Designing a minibinder against endoribonuclease YbeY

YbeY is a bacterial endoribonuclease involved in the maturation of ribosomal RNA. The site of interest combines a helix with neighbouring strands and loops, and the binder is a helical protein of 77 residues.

Target sequence: MITVKKLAKTPLPAIPLQPIAEAVFGSNYELSLVICGDKLSRQLNRAWRGKDRPANVLSFPLDKTMGEIFINARRIKSEAKKLNQTARARYLHLFIHGLLHLKGLDHGSRMDKQEQQLLAKWSNEKYHYRTRYRDGGDSRSRR

Starting binder sequence: MSEEDEALLELMAALLKRFKNNAEELSKFFDRFQNTSKEFLEKQIEILEEEIKTSDPEMRKVFKKRIKKDKKKIKKL

Structure prediction before any mutation:
Amino acid sequence: MITVKKLAKTPLPAIPLQPIAEAVFGSNYELSLVICGDKLSRQLNRAWRGKDRPANVLSFPLDKTMGEIFINARRIKSEAKKLNQTARARYLHLFIHGLLHLKGLDHGSRMDKQEQQLLAKWSNEKYHYRTRYRDGGDSRSRR
Amino acid sequence: MSEEDEALLELMAALLKRFKNNAEELSKFFDRFQNTSKEFLEKQIEILEEEIKTSDPEMRKVFKKRIKKDKKKIKKL
């Protein structure tokens, strides 16, 4: 189950938060997602990691079945521009990264592999091309 | 109190349960955790006073130290 609190006014595109979280943790995990800005992110990064600067994503494992992620909407926007990505692609990437950190993965080849697998499964382009046609059921968009 | 301060307090309360058996780690967390809002500090004191009731002596010492710092900071505000 995921609870979302959007504290930053910066608009963000929709991504499939619950299905992705369930893919990583299953259905018995309670996830809290907070969308924030630079100020709160800096305060948390200093307190949690000892670094006095904004982060793009911070993950707080609270227990085995509960965790909290803070995503910095300002960093989504600025990083998407620098990386020549959509804001949706960047937001999706940071959310997946945050989930894998909650699961206890650190930087390295295992994290990179799981990130790429989840990104491939949940990319906006992959979702868009999976739109059901009229014979197969519910249609969300046409080409 | 701002929605950001509320989110910080909720996270702090949840993290206190995680750190219950690690006074050194909790002390380091508090030393890095800075917020100047009077209302935030007052709410933090209330939470810590409640946690003292169920804490071992080592943890109570950490909480009392933090409460003392918060009260001193409130007087400065």

On the target, the helix contributes Leu40, Gln43, Leu44, Arg46, Ala47 and Trp48, the strands Lys5, Phe60, Leu62 and Phe70, and the loops Leu7 and Gly50. The binder's first helix lies across the strands and against the target helix, while its second helix and the following loop cover the area around the target's Ala47.

All structures and binding changes here are computed predictions, not measurements. Each mutant is made from, and compared with, the best design so far, called the incumbent. Edits always refer to binder residues.

The first mutant combines Phe19→Trp and Arg32→Thr. Phe19, in the first helix, rests on the target's Trp48, and Arg32, in the second, lies against the target's Arg46, Ala47 and Gly50. The pair is expected to hurt binding. No reliable pose emerges, so the new contacts are unknown. Threonine may be too short to replace arginine, or tryptophan too bulky for its slot, but the two effects cannot be separated.

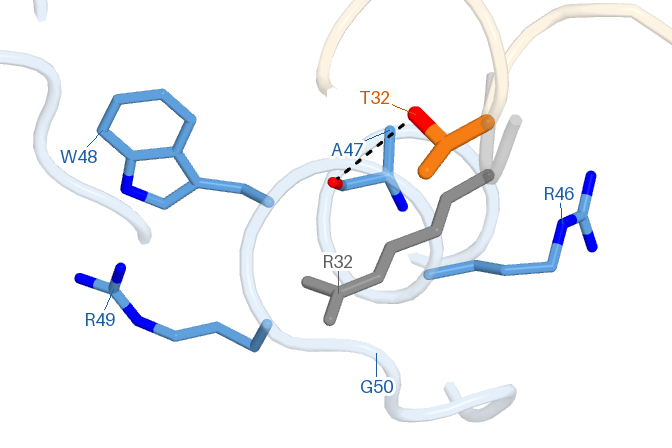
Arg32→Thr beside the target's Arg46, Ala47 and Gly50, with the old side chain in gray, the new one in orange and target residues in blue. In every panel, a dashed line is a polar contact in that particular model; the description keeps to bonds found in a majority of the models.

Lys76→Ser alters the fourth helix, where the lysine makes no lasting contact with YbeY. Predicted binding is essentially unchanged. The serine makes none either, as suits a position outside the interface, and the starting design remains the incumbent.

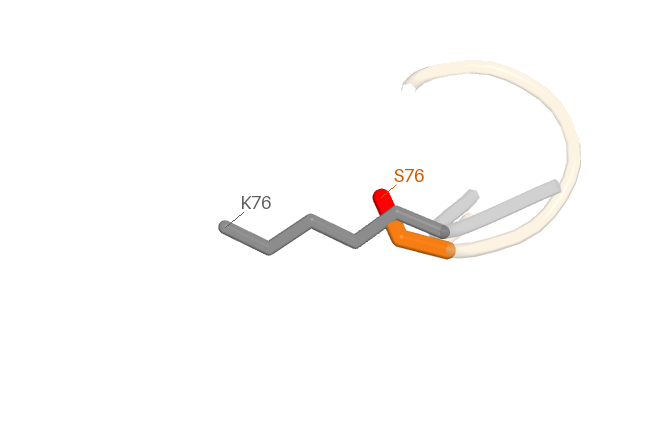
Lys76→Ser, with no target residue near enough to be drawn.

Glu4→Arg reverses a charge near the start of the first helix, where the glutamate touches the target's Leu40. This is expected to hurt badly. The model cannot place the mutant with confidence. The target's Lys39 is nearby, so a plausible reason is that a favorable charge pairing becomes a repulsive one.

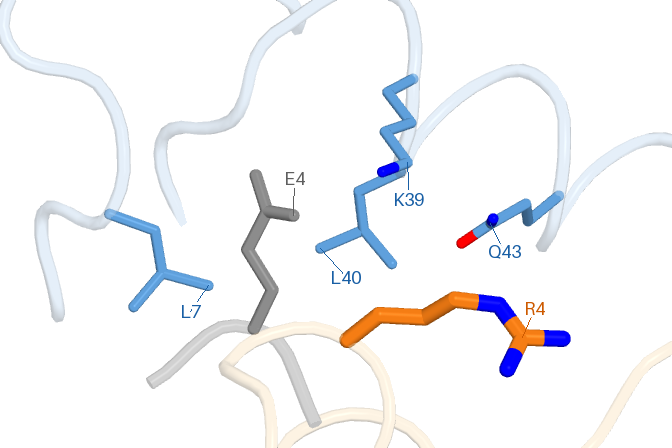
Glu4→Arg with the target's Leu7, Lys39, Leu40 and Gln43.

Arg32→Phe puts an aromatic ring in place of the arginine that covers the target's Arg46, Ala47 and Gly50. The edit is expected to hurt, and it leaves the pose uncertain. A flexible arginine may follow the end of the target helix in a way that a rigid ring cannot.

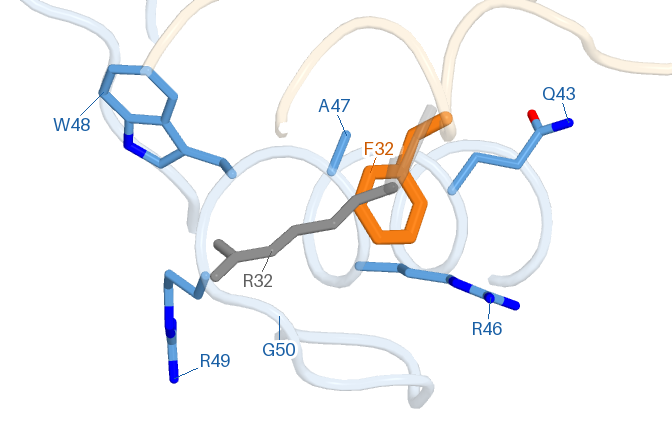
Arg32→Phe, laid onto the earlier design's pose, near the target's Arg46, Ala47 and Gly50.

In Leu8→Lys, the residue replaced is a first-helix leucine that nestles against the target's Leu40 and Leu44. The substitution is expected to hurt a great deal. No dependable pose is found, probably because a charged amine is costly to bury between hydrophobic side chains.

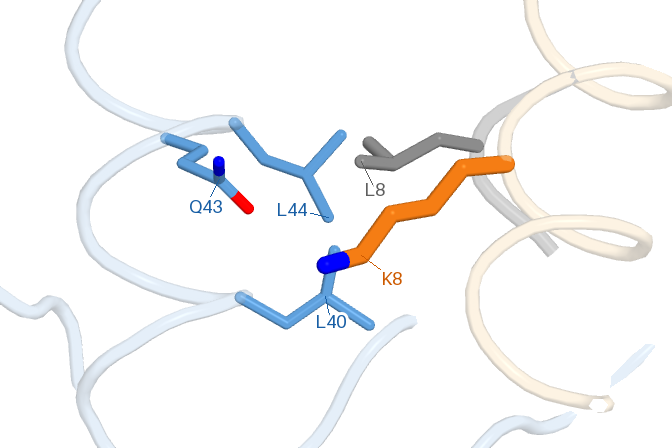
Leu8→Lys, laid onto the earlier design's pose, with the target's Leu40, Gln43 and Leu44.

Phe29→Trp enlarges a second-helix ring that sits on the target's Ala47 and Trp48. The predicted effect is neutral. Tryptophan keeps both partners, although the binder's Gln34 loses its hydrogen bond to the target's Arg46. The position seems to accept a larger ring without profiting from it, and Phe29 stays.

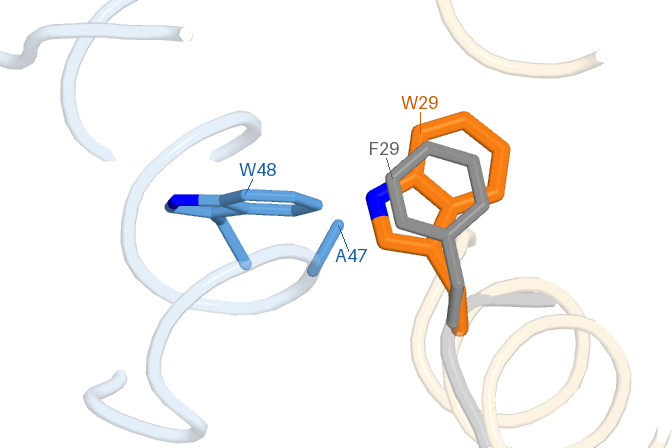
Phe29→Trp against the target's Ala47 and Trp48.

Arg32→Tyr offers the target's Arg46, Ala47 and Gly50 a ring with a polar tip in place of the arginine. It is expected to hurt binding. As with phenylalanine, the pose is unresolved, which suggests that a hydroxyl does not make up for arginine's flexibility or charge.

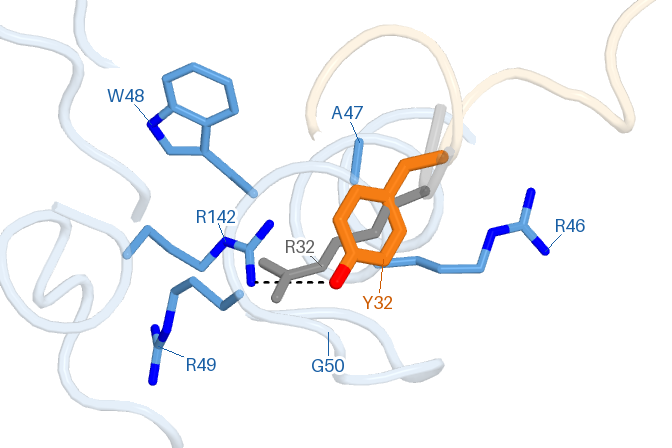
Arg32→Tyr near the target's Arg46, Ala47, Trp48 and Gly50.

Leu15→Arg changes a first-helix residue lodged among the target's Trp48, Phe60 and Leu62. The mutant is expected to hurt binding severely and has no trustworthy pose. These partners form a hydrophobic patch, where a guanidinium group would probably give up its water and find no opposite charge in return.

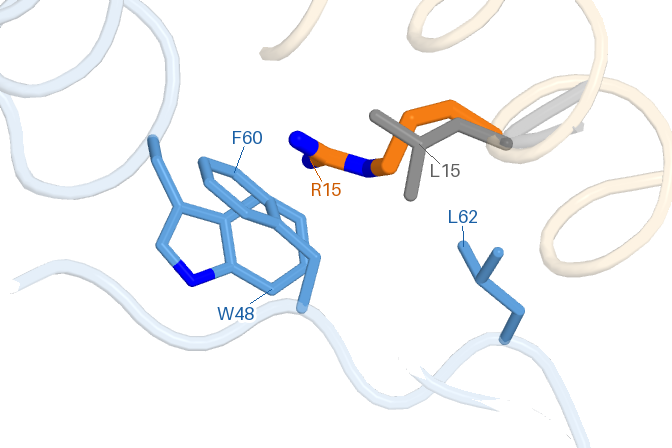
Leu15→Arg, laid onto the earlier design's pose, with the target's Trp48, Phe60 and Leu62.

Glu4→Phe swaps the acid beside the target's Leu40 for a large hydrophobic side chain. This is expected to hurt greatly, and the binder is no longer placed with confidence. Since a neutral ring fares poorly as well as arginine, repulsion cannot be the whole story, and the glutamate itself probably contributes.

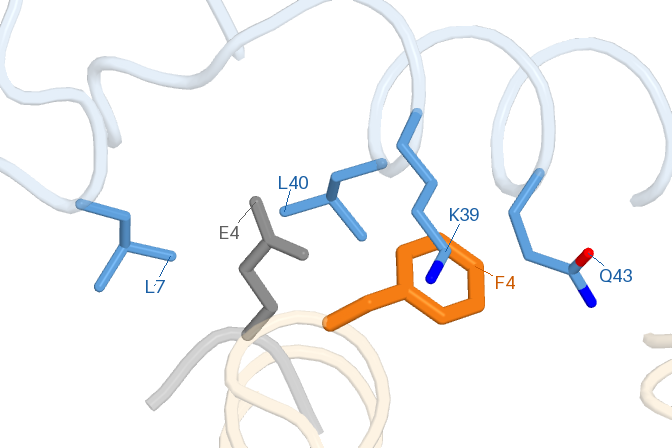
Glu4→Phe with the target's Leu7, Lys39, Leu40 and Gln43.

Phe33→Leu falls in the loop after the second helix, where the ring leans on the target's Ala47. It is expected to help substantially, and the mutant becomes the incumbent. Leucine touches the same alanine, so the contacts alone do not explain the gain. A smaller, branched side chain may let the loop settle more comfortably against the target helix.

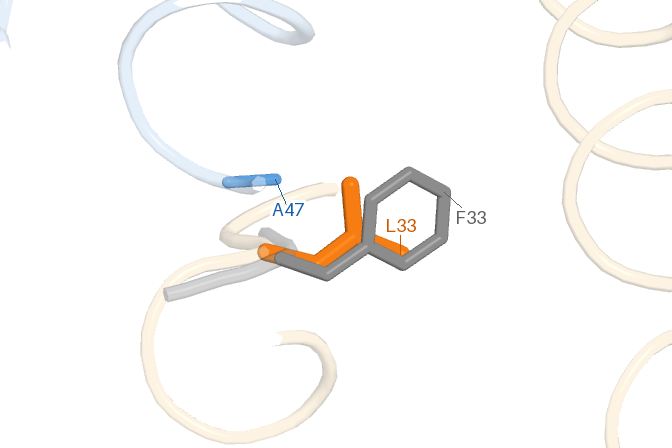
Phe33→Leu beside the target's Ala47.

Glu25→Leu replaces a second-helix glutamate that has no persistent partner on YbeY. The edit is expected to help and is carried forward with Leu33. The new leucine reaches the target's Trp48, and the binder's Leu11 picks up a contact with the target's Leu44. The likely benefit is a wider hydrophobic cover over the tryptophan's indole ring.

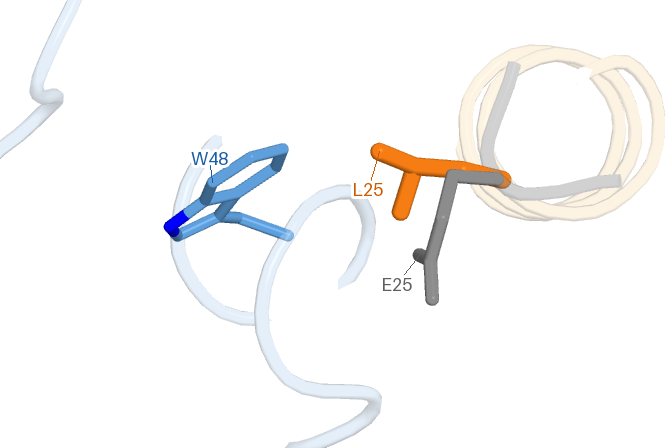
Glu25→Leu next to the target's Trp48.

The next mutant pairs Arg32→Tyr with Gln34→Tyr. In the incumbent, Arg32 touches the target's Arg46, Ala47 and Gly50 and makes a backbone hydrogen bond to that Arg46. Gln34, in the loop, also touches the target's Arg46 and makes a backbone hydrogen bond to its Gln43. Together the edits are expected to hurt considerably. Both tyrosines still meet the target's Arg46, and Tyr34 hydrogen bonds to it, but the Gly50 contact and both backbone bonds disappear. The rings may disturb the close fit of this segment, though the share due to Tyr34 is unknown.

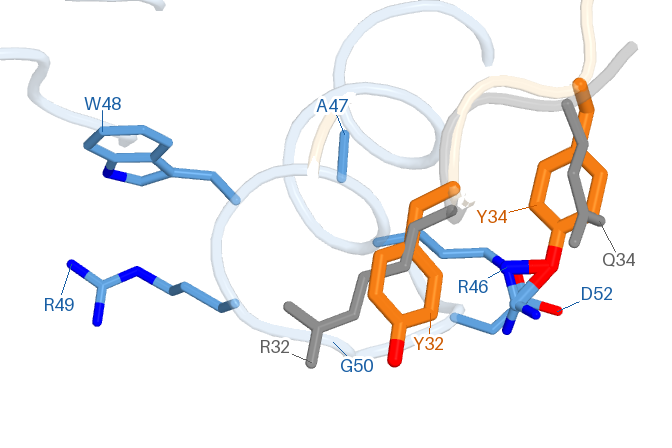
Arg32→Tyr and Gln34→Tyr with the target's Arg46, Ala47, Arg49 and Gly50.

Lys43→Arg exchanges one basic residue for another in the binder's third helix, at a position with no stable target contact. It is expected to make little difference. The arginine also stays clear of YbeY, and the edit is not kept.

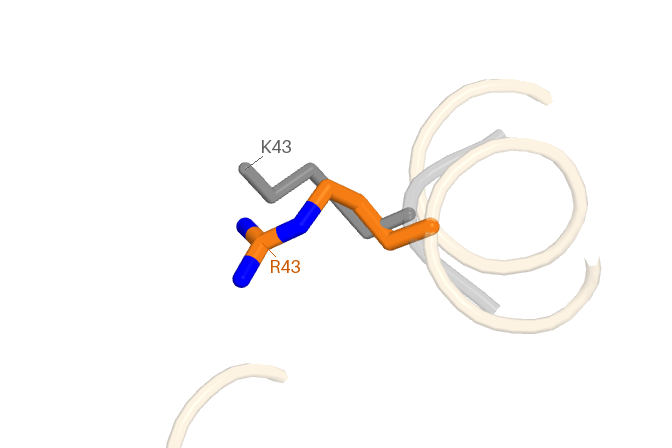
Lys43→Arg, with no target residue within drawing range.

Glu3→Asp and Glu4→Leu arrive together at the start of the first helix, where Glu3 touches the target's Leu7 and Glu4 its Leu40. The combination is expected to hurt sharply, and it yields no credible pose. Losing the acid at position 4 would fit the earlier mutants, but the shorter Asp3 could also play a part.

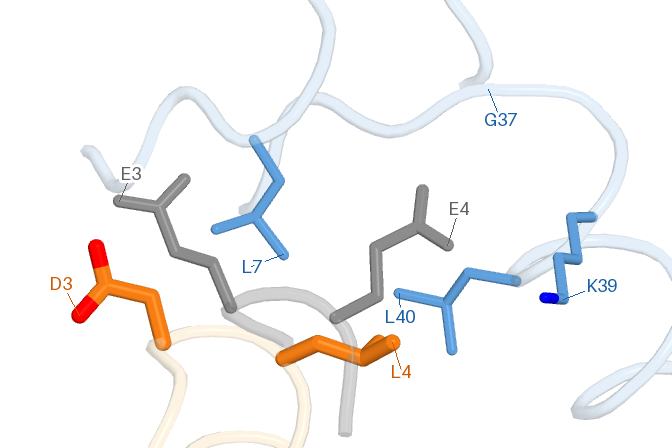
Glu3→Asp and Glu4→Leu near the target's Leu7, Gly37, Lys39 and Leu40.

Phe19→Tyr is combined with Thr36→Leu. Phe19 lies on the target's Trp48, while Thr36, in the loop, has no regular contact with YbeY. The pair is expected to help, and both edits join the incumbent. Tyr19 stays on the tryptophan and Leu36 only grazes the target's Gln43. The binder's Leu33 now reaches that glutamine too, while its Leu8 loses touch with the target's Leu44. A small adjustment in packing may account for the gain, but neither edit can be credited alone.

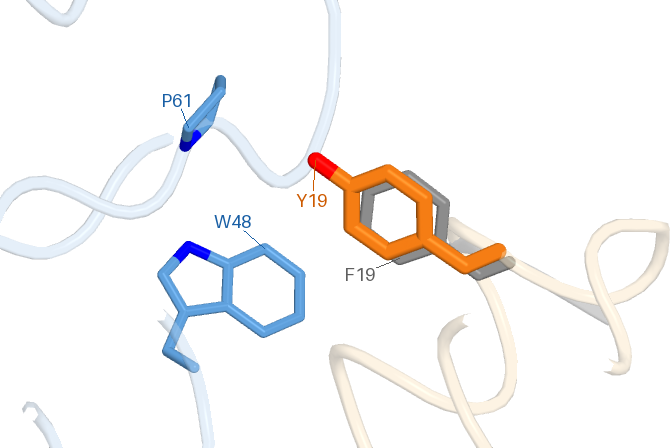
Phe19→Tyr with the target's Trp48 and Pro61.

Glu3→Arg with Glu4→Lys makes two acidic positions basic. Both glutamates touch the target's Leu7 in the incumbent, and Glu4 also touches its Leu40. This mutant is expected to hurt heavily. Arg3 keeps its contact and hydrogen bonds to the backbone of the target's Lys6, but Lys4 sits close to the like charge of the target's Lys39. Farther along, the binder's Leu11, Leu15 and Leu33 lose the target's Leu44, Phe60 and Gln43, respectively. Repulsion at one end may be loosening the whole interface, although the two edits are not tested apart.

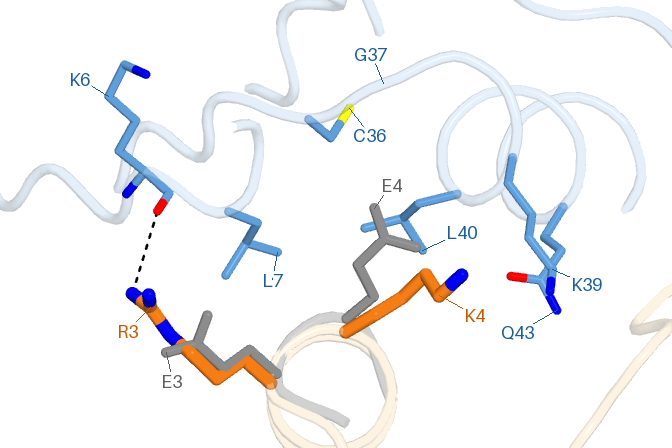
Glu3→Arg and Glu4→Lys with the target's Lys6, Leu7, Lys39 and Leu40.

Ala14→Glu puts a longer, charged side chain where a first-helix methyl group meets the target's Leu62. The change is expected to hurt markedly. Glu14 forms a salt bridge with the target's Lys5, but the binder adopts a different pose. The snug spot against the leucine probably cannot hold a glutamate, and the new ion pair does not repay the rearrangement.

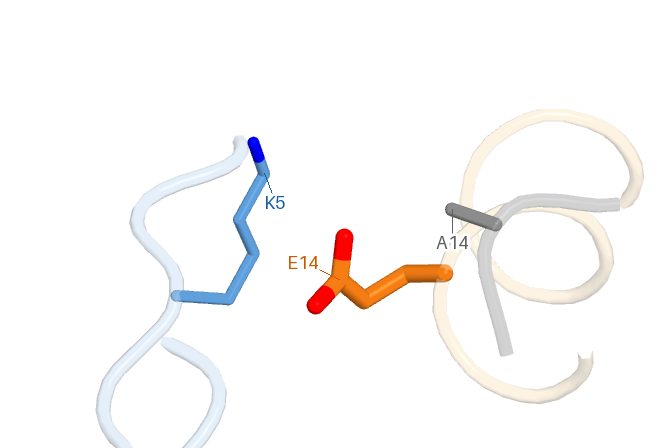
Ala14→Glu with the target's Lys5, the old binder laid onto the new pose.

Leu33→Phe returns the original ring to the loop, where leucine now touches the target's Gln43 and Ala47. The reversion is expected to hurt by a wide margin. Phenylalanine keeps the alanine but loses the glutamine. The same preference thus appears in two backgrounds, supporting the idea that leucine's shape suits this surface better.

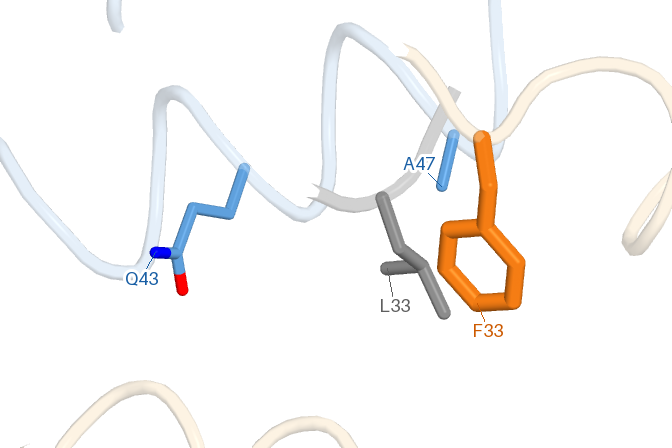
Leu33→Phe beside the target's Gln43 and Ala47.

Glu3→Val removes the charge from a residue resting on the target's Leu7. Predicted binding stays about level, and the incumbent is retained. Valine makes the same contact, so position 3 appears not to need an acid. This points toward position 4 as the main source of the losses when both are edited.

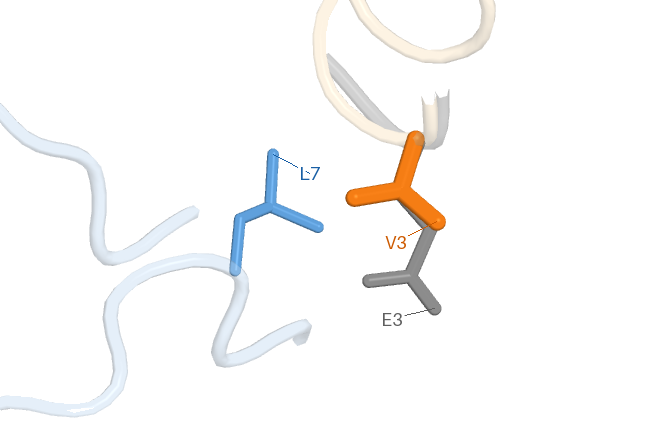
Glu3→Val against the target's Leu7.

The best design overall carries Phe19→Tyr, Glu25→Leu, Phe33→Leu and Thr36→Leu. It is predicted to bind much better than the starting design, with a confidently modelled interface.

Final binder sequence: MSEEDEALLELMAALLKRYKNNAELLSKFFDRLQNLSKEFLEKQIEILEEEIKTSDPEMRKVFKKRIKKDKKKIKKL

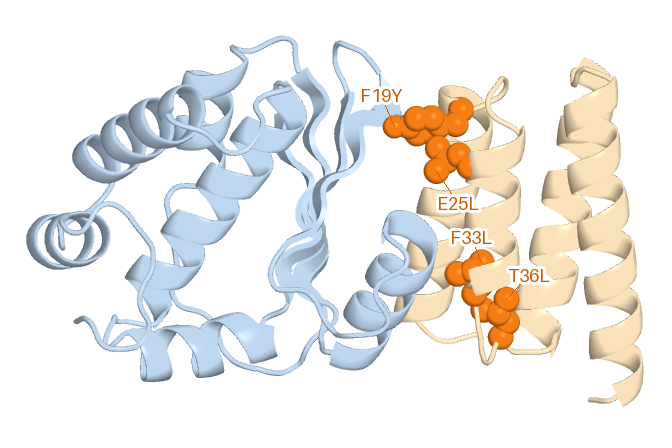
The final complex, with the target in pale blue, the binder in pale orange and the side chains that differ from the start as orange spheres.

The predictions favor a binder with a hydrophobic face over the target's Leu44, Trp48, Phe60, Leu62 and Phe70. The binder's Leu11 and Leu15 supply the aliphatic center, with a small Ala14 against the target's Leu62. Aromatic rings at binder positions 19 and 29, together with Leu25, surround the target's Trp48. Charged residues at binder positions 8, 14 and 15 are best avoided.

At the edges, the predictions favor Glu4 on the binder, near the target's Lys39 and Leu40, over both basic and hydrophobic replacements. Along the target helix they favor a flexible Arg32 and a branched Leu33, and disfavor the aromatic rings tried at either position. The binder's Gln34 and its Glu10, which forms a salt bridge with the target's Lys5, add polar contacts, though neither is tested alone. Binder positions 3, 43 and 76 appear more forgiving.